A phenylalanine stands on a helix of the phage head morphogenesis domain-containing protein from Notoacmeibacter ruber, offering an aromatic surface with charged side chains nearby. This protein is the target, and the binder is a nanobody.

Target sequence: MLLPAESVPVIGWLRRELRLLIERKAIARQFNAIADEQWRKIVAQIGSQFPGPLTDRDRPNLSALRDEAISFRQVYVEERRKTPDISPEQAERQIACFERDLLKRFGADINAELQVGSGIPSYTWRFGPTCPDEYHEVREGEEFDWEKGFKDGYPGEFPTCDCYGEPLPFDDLGDEPEPEAEMDAEAGTTLNDR

Starting nanobody: QVQLVESGGGLVQAGDSLRVSCAGSGFDFFIFALGWFRQAPGKEREFVASISPVGNTLYADSVRGRFTISRDNAESMMYLQMNSLKPEDTAVYYCAASYSFGLKYYNENFYKYWGQGTQVTVSS

Predicted complex (target, then binder):
Amino acid sequence: MLLPAESVPVIGWLRRELRLLIERKAIARQFNAIADEQWRKIVAQIGSQFPGPLTDRDRPNLSALRDEAISFRQVYVEERRKTPDISPEQAERQIACFERDLLKRFGADINAELQVGSGIPSYTWRFGPTCPDEYHEVREGEEFDWEKGFKDGYPGEFPTCDCYGEPLPFDDLGDEPEPEAEMDAEAGTTLNDR
Amino acid sequence: QVQLVESGGGLVQAGDSLRVSCAGSGFDFFIFALGWFRQAPGKEREFVASISPVGNTLYADSVRGRFTISRDNAESMMYLQMNSLKPEDTAVYYCAASYSFGLKYYNENFYKYWGQGTQVTVSS
């Protein structure tokens, strides 16, 4: 017995829900892999610097950030697939482009949060070889504070940017001014703007 | 490209309510994190409120409980409902948008796209 065309919407709805679940699991694995890779890179770059080697106990729990990124993907995919003015094929191309950009953006966001959350407040701007932004190129080697930000955002913020915020290595705390880095700025009547 | 246009500013009395709006065009408005900032004469621009793509909100302490941010993705609109207005709320109100999520929504450097602003004046 063939079902009437009217009963197809229930089957179509169930198919869409299963597809979204499978896609959610796949993208969640990619987000987790990016976070793991970024953490390993930070650990390697710090080495024994700062108050000691970073370990997995120092890694902040950023599952809420990952879950928000996954939820953002869900909203975009649902909206694109419901848009009446574009073909299904165009919607899937836009979704693929969006997902690629989201994964890059997540990599930049998670790098910042992993550093701040593990006690690394500052970074060195590393210019990405494919970044098209000439203003980013002049930032190579400049030092920034993660939480103060920078007026053009932070490294890798935009999909076309492959710049990187390299964790700023410390010697033992004896080599830098304590929380009175402002004192060096104050005492450096001539040295505040290095 | 991305364009943001504020509207709904005006002159009101202390204690009044006012709603300002931000219209987005030329893009997928609903995929952005959105924010309201304000700048009083002679002061730095300051954060007012933000709303993430999934609807999570954040408010400056000075407006919490009085202001409500919302978004209507179907209409590509963001709103700021301002109740119990005070003379200290007098400022140009800017809407702003960013691709980012989950980070530093209170930081204006987080937002790439900005409107031109709408003046809100609260007289005593």

Numbering runs sequentially along each chain, without an antibody scheme. The phenylalanine is target F72, and every binding loop of the starting nanobody reaches it: CDR1 through I31, CDR2 through P53 and CDR3 through F101. All structures and outcomes here are computed rather than measured.

## Design 1: P53I

P53I leaves predicted binding on par with the starting design, which remains the running best. In CDR2, isoleucine rests against target F72 just as proline does. The pose shifts, trading binder D28's salt bridge to target R80 for new contacts with target F150, to no evident advantage.

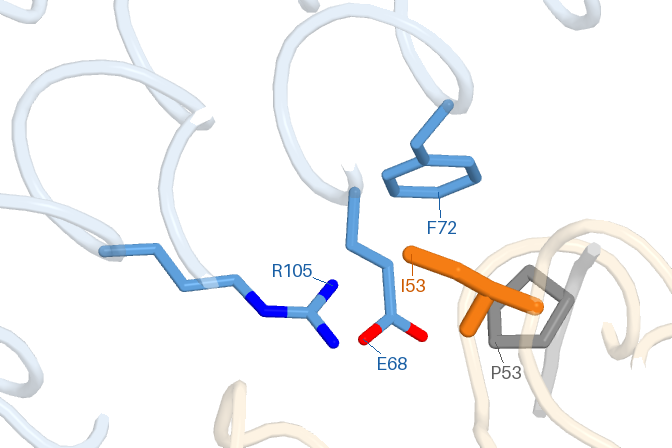
P53I beside target E68, F72 and R105, with the old side chain gray, the new one orange and target residues blue. Only one of the repeated predictions is pictured each time, with dashes for its possible hydrogen bonds; the discussion ignores those that don't recur across predictions.

## Design 2: F101K

What F101K does to modelled binding is weaken it, and the swap is dropped. The CDR3 phenylalanine lies against target A69, F72 and L102, whereas lysine only grazes target D109 in a shifted pose. Its neighbours gain hydrogen bonds to D109, but these apparently cannot repay the lost nonpolar packing.

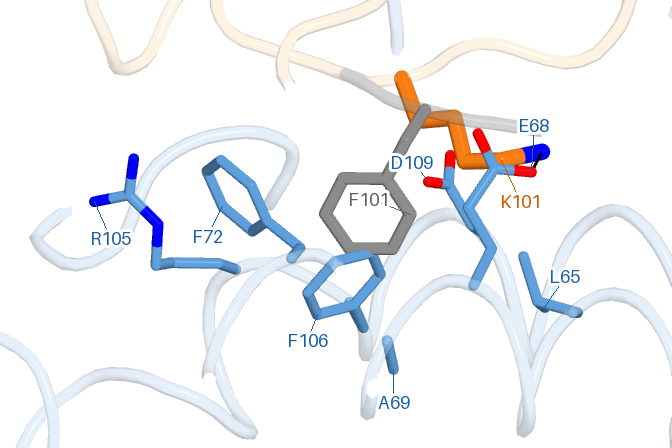
F101K with target L65, E68, A69, F72, R105, F106 and D109.

## Design 3: F101L

Once F101L is in the sequence, predicted affinity is higher, and this becomes the running best. Leucine keeps contact with target F72 and L102 and adds target R105. Its backbone and binder S100 both hydrogen-bond to target D109, although binder D28 loses its salt bridge. A smaller hydrophobic residue may let the loop reach polar partners while still covering the nonpolar patch.

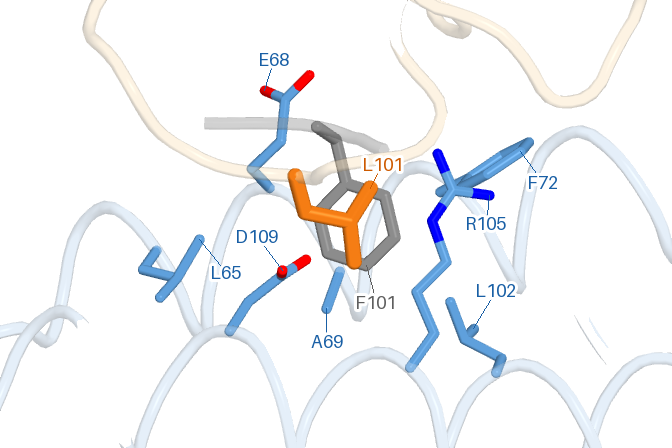
F101L among target A69, F72, L102, R105 and D109.

## Design 4: L101E

The L101E variant's engagement with the target is predicted to fade sharply, so leucine stays. No reliable pose emerges from which to read new contacts. A plausible cause is the cost of stripping water from a carboxylate where leucine meets target F72 and L102, close to the target's acidic D109.

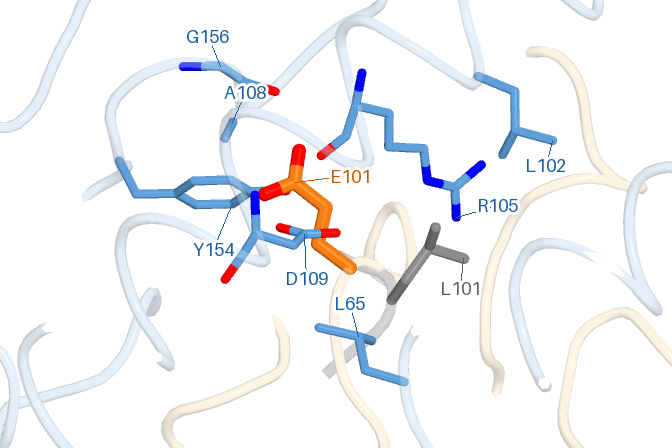
L101E laid onto the earlier design's pose, near target L65, L102, R105, D109 and Y154.

## Design 5: S100M and Y111T

With S100M and Y111T, the binder is a weaker predicted hit than the running best, and neither CDR3 swap is kept. Serine hydrogen-bonds to target D109 and touches target Y154; methionine, lacking the hydroxyl, merely leans on D109. Position 111 has no lasting target contact with either residue. The missing bond may matter, but this design cannot apportion the loss.

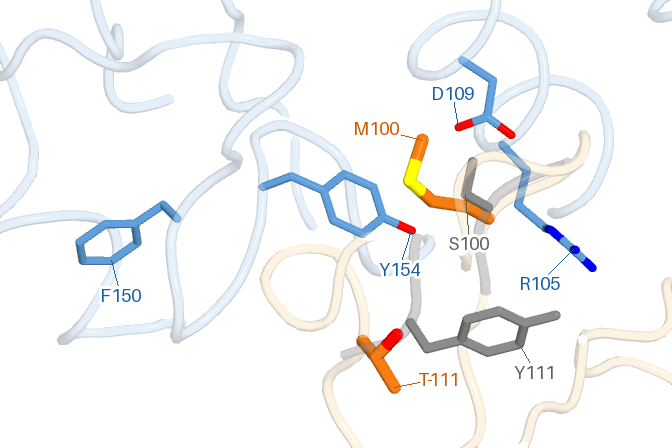
S100M and Y111T, with target R105, D109, F150 and Y154.

## Design 6: S52Q

In terms of predicted binding, S52Q makes the binder inferior to the running best. The CDR2 serine hydrogen-bonds to target E68, which glutamine scarcely brushes. Glutamine can donate hydrogen bonds too, but its longer side chain probably misplaces the donor. Serine stays.

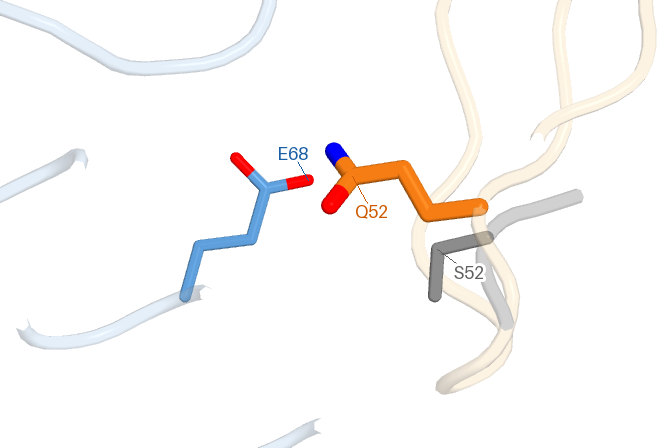
S52Q beside target E68.

## Design 7: G102N

The computed effect of G102N is to weaken binding, so glycine remains in CDR3. Glycine lightly touches target L65, while asparagine makes only glancing contact with target D109, E113 and Y154. Gains elsewhere, including a salt bridge from binder K104 to target E113, leave the decline unexplained. The loop may need glycine's small size or backbone freedom.

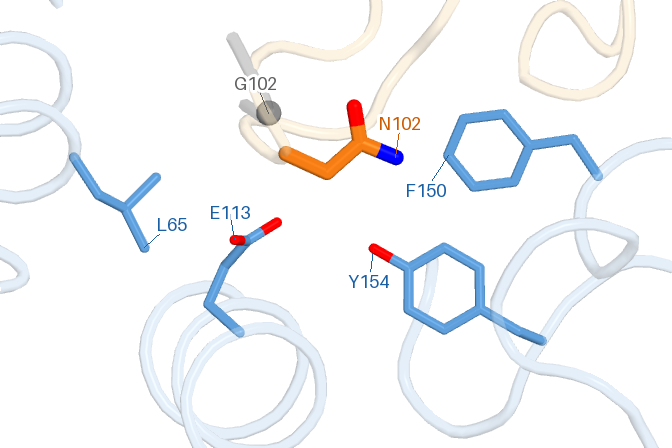
G102N with target L65, E113, F150 and Y154.

## Design 8: Y111V

With Y111V in place, affinity is expected to be lower, and tyrosine is retained. Neither residue holds a steady contact with the target, yet binder L101 loses its packing against target R105. The tyrosine may support the shape of CDR3, which could also bear on design 5.

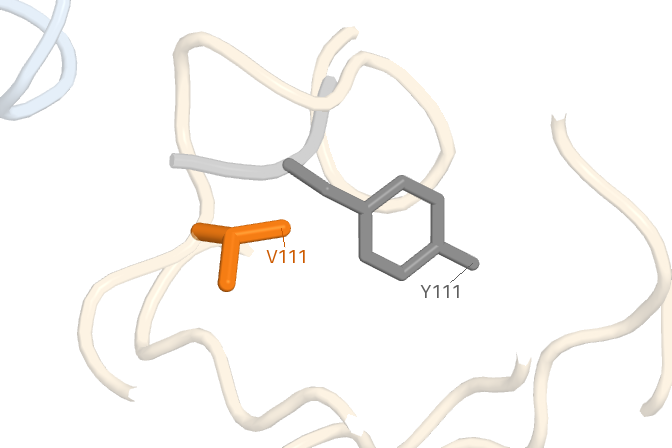
Y111V, with no target residue close enough to draw.

## Design 9: S100D

The S100D variant's modelled hold on the target loosens, and the swap is discarded. Aspartate gives up serine's contacts with target D109 and Y154 for a salt bridge to target R105, but also lies near the like charge of target E157. The pose shifts and further salt bridges form. Repulsion and the lost hydrogen bond presumably outweigh them.

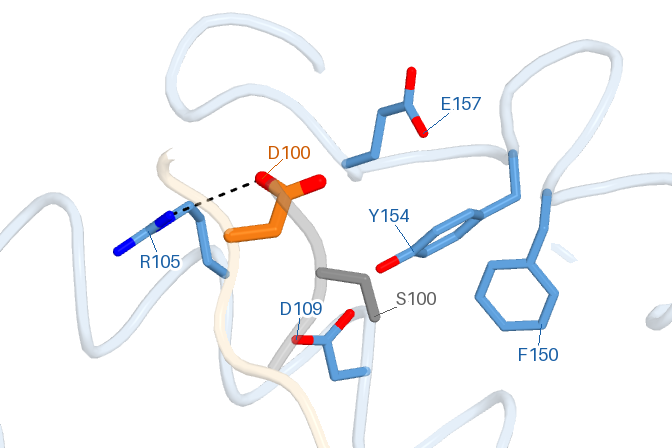
S100D among target R105, D109, F150, Y154 and E157.

## Design 10: L103D and Y105S

Carrying L103D and Y105S, the binder is a far weaker predicted hit, and both CDR3 swaps are dropped. Beforehand, binder L103 skims target L65 and E113, and binder Y105 hydrogen-bonds to target E68; afterwards there is no trustworthy pose. Aspartate may repel E113 and serine may fall short of E68, but their effects cannot be separated.

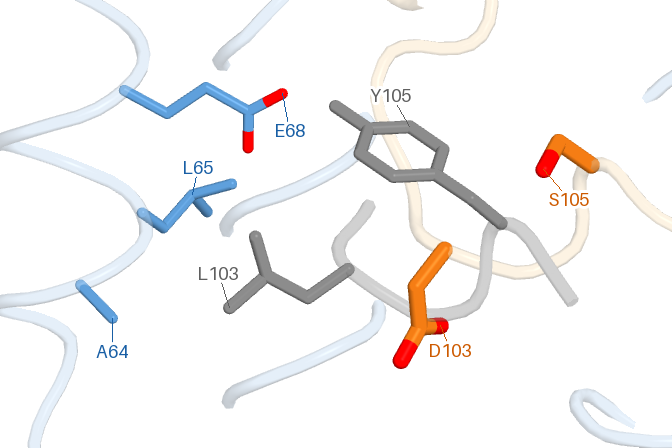
L103D and Y105S, with target A64, L65 and E68.

## Design 11: L101W and K112L

Together, L101W and K112L make predicted binding inferior to that of the running best, and neither is kept. In a shifted pose, tryptophan adds target E68 and A69 to leucine's packing partners, but binder positions 100 and 101 lose their hydrogen bonds to target D109. Further along CDR3, lysine 112 touches target G153 and forms a salt bridge with target E157, while leucine finds no steady partner. Either loss could contribute.

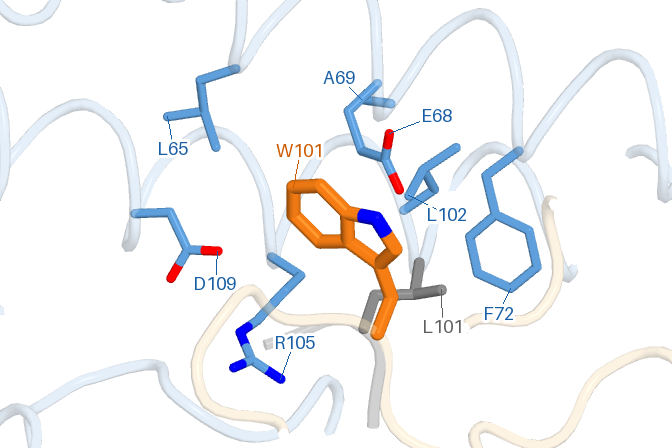
L101W with the old binder laid onto the new pose, near target E68, A69, F72, L102, R105 and D109.

## Design 12: K112R

What K112R does to predicted binding is strengthen it, making this the running best. Lysine's contacts with target G153 and E157 give way to a salt bridge with target D152, a hydrogen bond to that residue's backbone, and packing against target F158. Arginine's broad, donor-rich tip seems suited to this acidic loop. Binder K104 also gains a salt bridge to target E147.

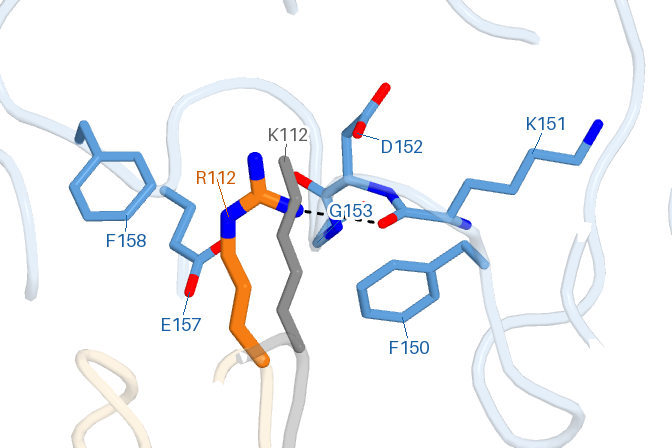
K112R beside target D152, G153, E157 and F158.

## Design 13: I31M and P53V

Once I31M and P53V are in the sequence, computed affinity rises, and both are carried forward. In CDR1, methionine preserves isoleucine's contact with target F72 and backbone hydrogen bond to target R105, and also reaches target F98. In CDR2, valine takes proline's place against F72. The pose shifts, parting binder L101 from F72 and binder F30 from target V75. Methionine's longer reach may help, but neither swap is tested alone.

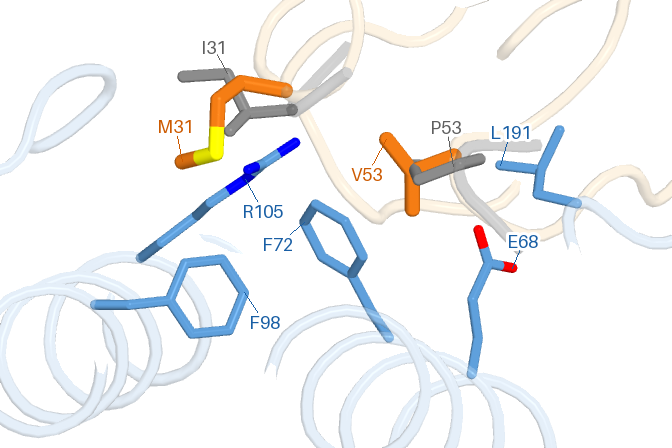
I31M and P53V, with target E68, F72, F98 and R105.

## Design 14: G55L

The G55L variant's engagement with the target is predicted to remain steady, and the running best stands. Neither glycine nor leucine makes a persistent target contact from this CDR2 position, so the added bulk appears tolerated but idle.

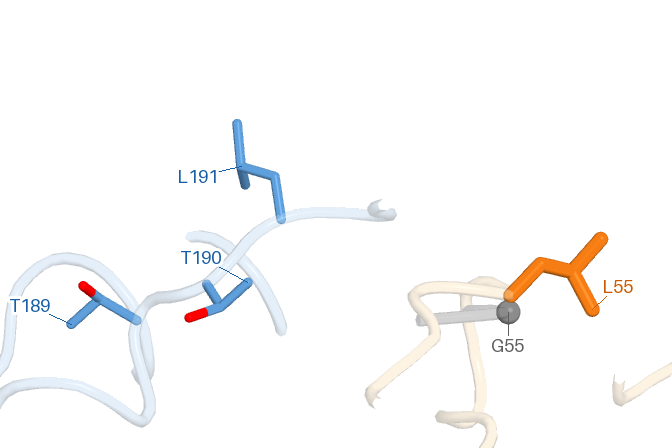
G55L with target T189, T190 and L191.

## Design 15: Y106N

The binder with Y106N is a predicted hit comparable to the running best, and the swap is not adopted. Neither CDR3 residue engages the target consistently. Hydrogen bonds appear from binder S100's backbone to target Y154 and from binder R112 to target K151's backbone, without a clear benefit.

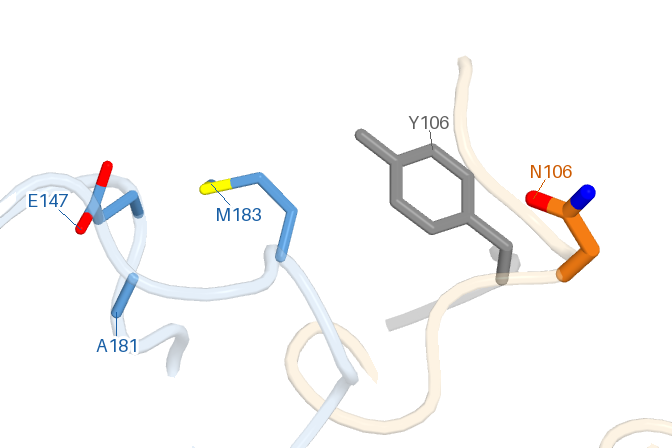
Y106N with target E147, A181 and M183.

## The overall best

Design 13 is the best, combining I31M, P53V, F101L and K112R. Its predicted binding is far better than that of the starting nanobody, and its interface is modelled with confidence.

Final sequence: QVQLVESGGGLVQAGDSLRVSCAGSGFDFFMFALGWFRQAPGKEREFVASISVVGNTLYADSVRGRFTISRDNAESMMYLQMNSLKPEDTAVYYCAASYSLGLKYYNENFYRYWGQGTQVTVSS

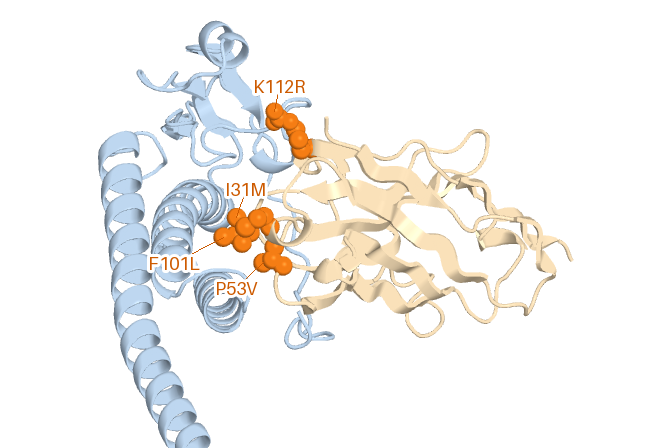
The whole final complex, with the target pale blue, the binder pale orange and side chains that differ from the start as orange spheres.

## What this target wants

The predictions favor nonpolar cover for target F72, supplied by binder F30, M31, V53 and V54. At binder position 101 they prefer leucine, which finally lies against target R105 and F106 with its backbone bonded to target D109. Nearby, binder Y99 spans target R105 and the loop from E157 to P159.

Around this core, they favor small hydroxyl side chains: binder S52 for target E68, and binder S100 beside target Y154. Binder position 112 does best with arginine facing the target's acidic loop, where it pairs with D152 in design 12 and E157 in the final complex. Binder G102 and Y111 are worth keeping despite little direct contact, while positions 55 and 106 tolerate the swaps tried.

The predictions disfavor either charge at binder position 101, aspartate at 100, glutamine at 52, and L103D combined with Y105S. Extra salt bridges alone do not ensure stronger predicted binding; a side chain that fits its surroundings in size and polarity appears to matter more.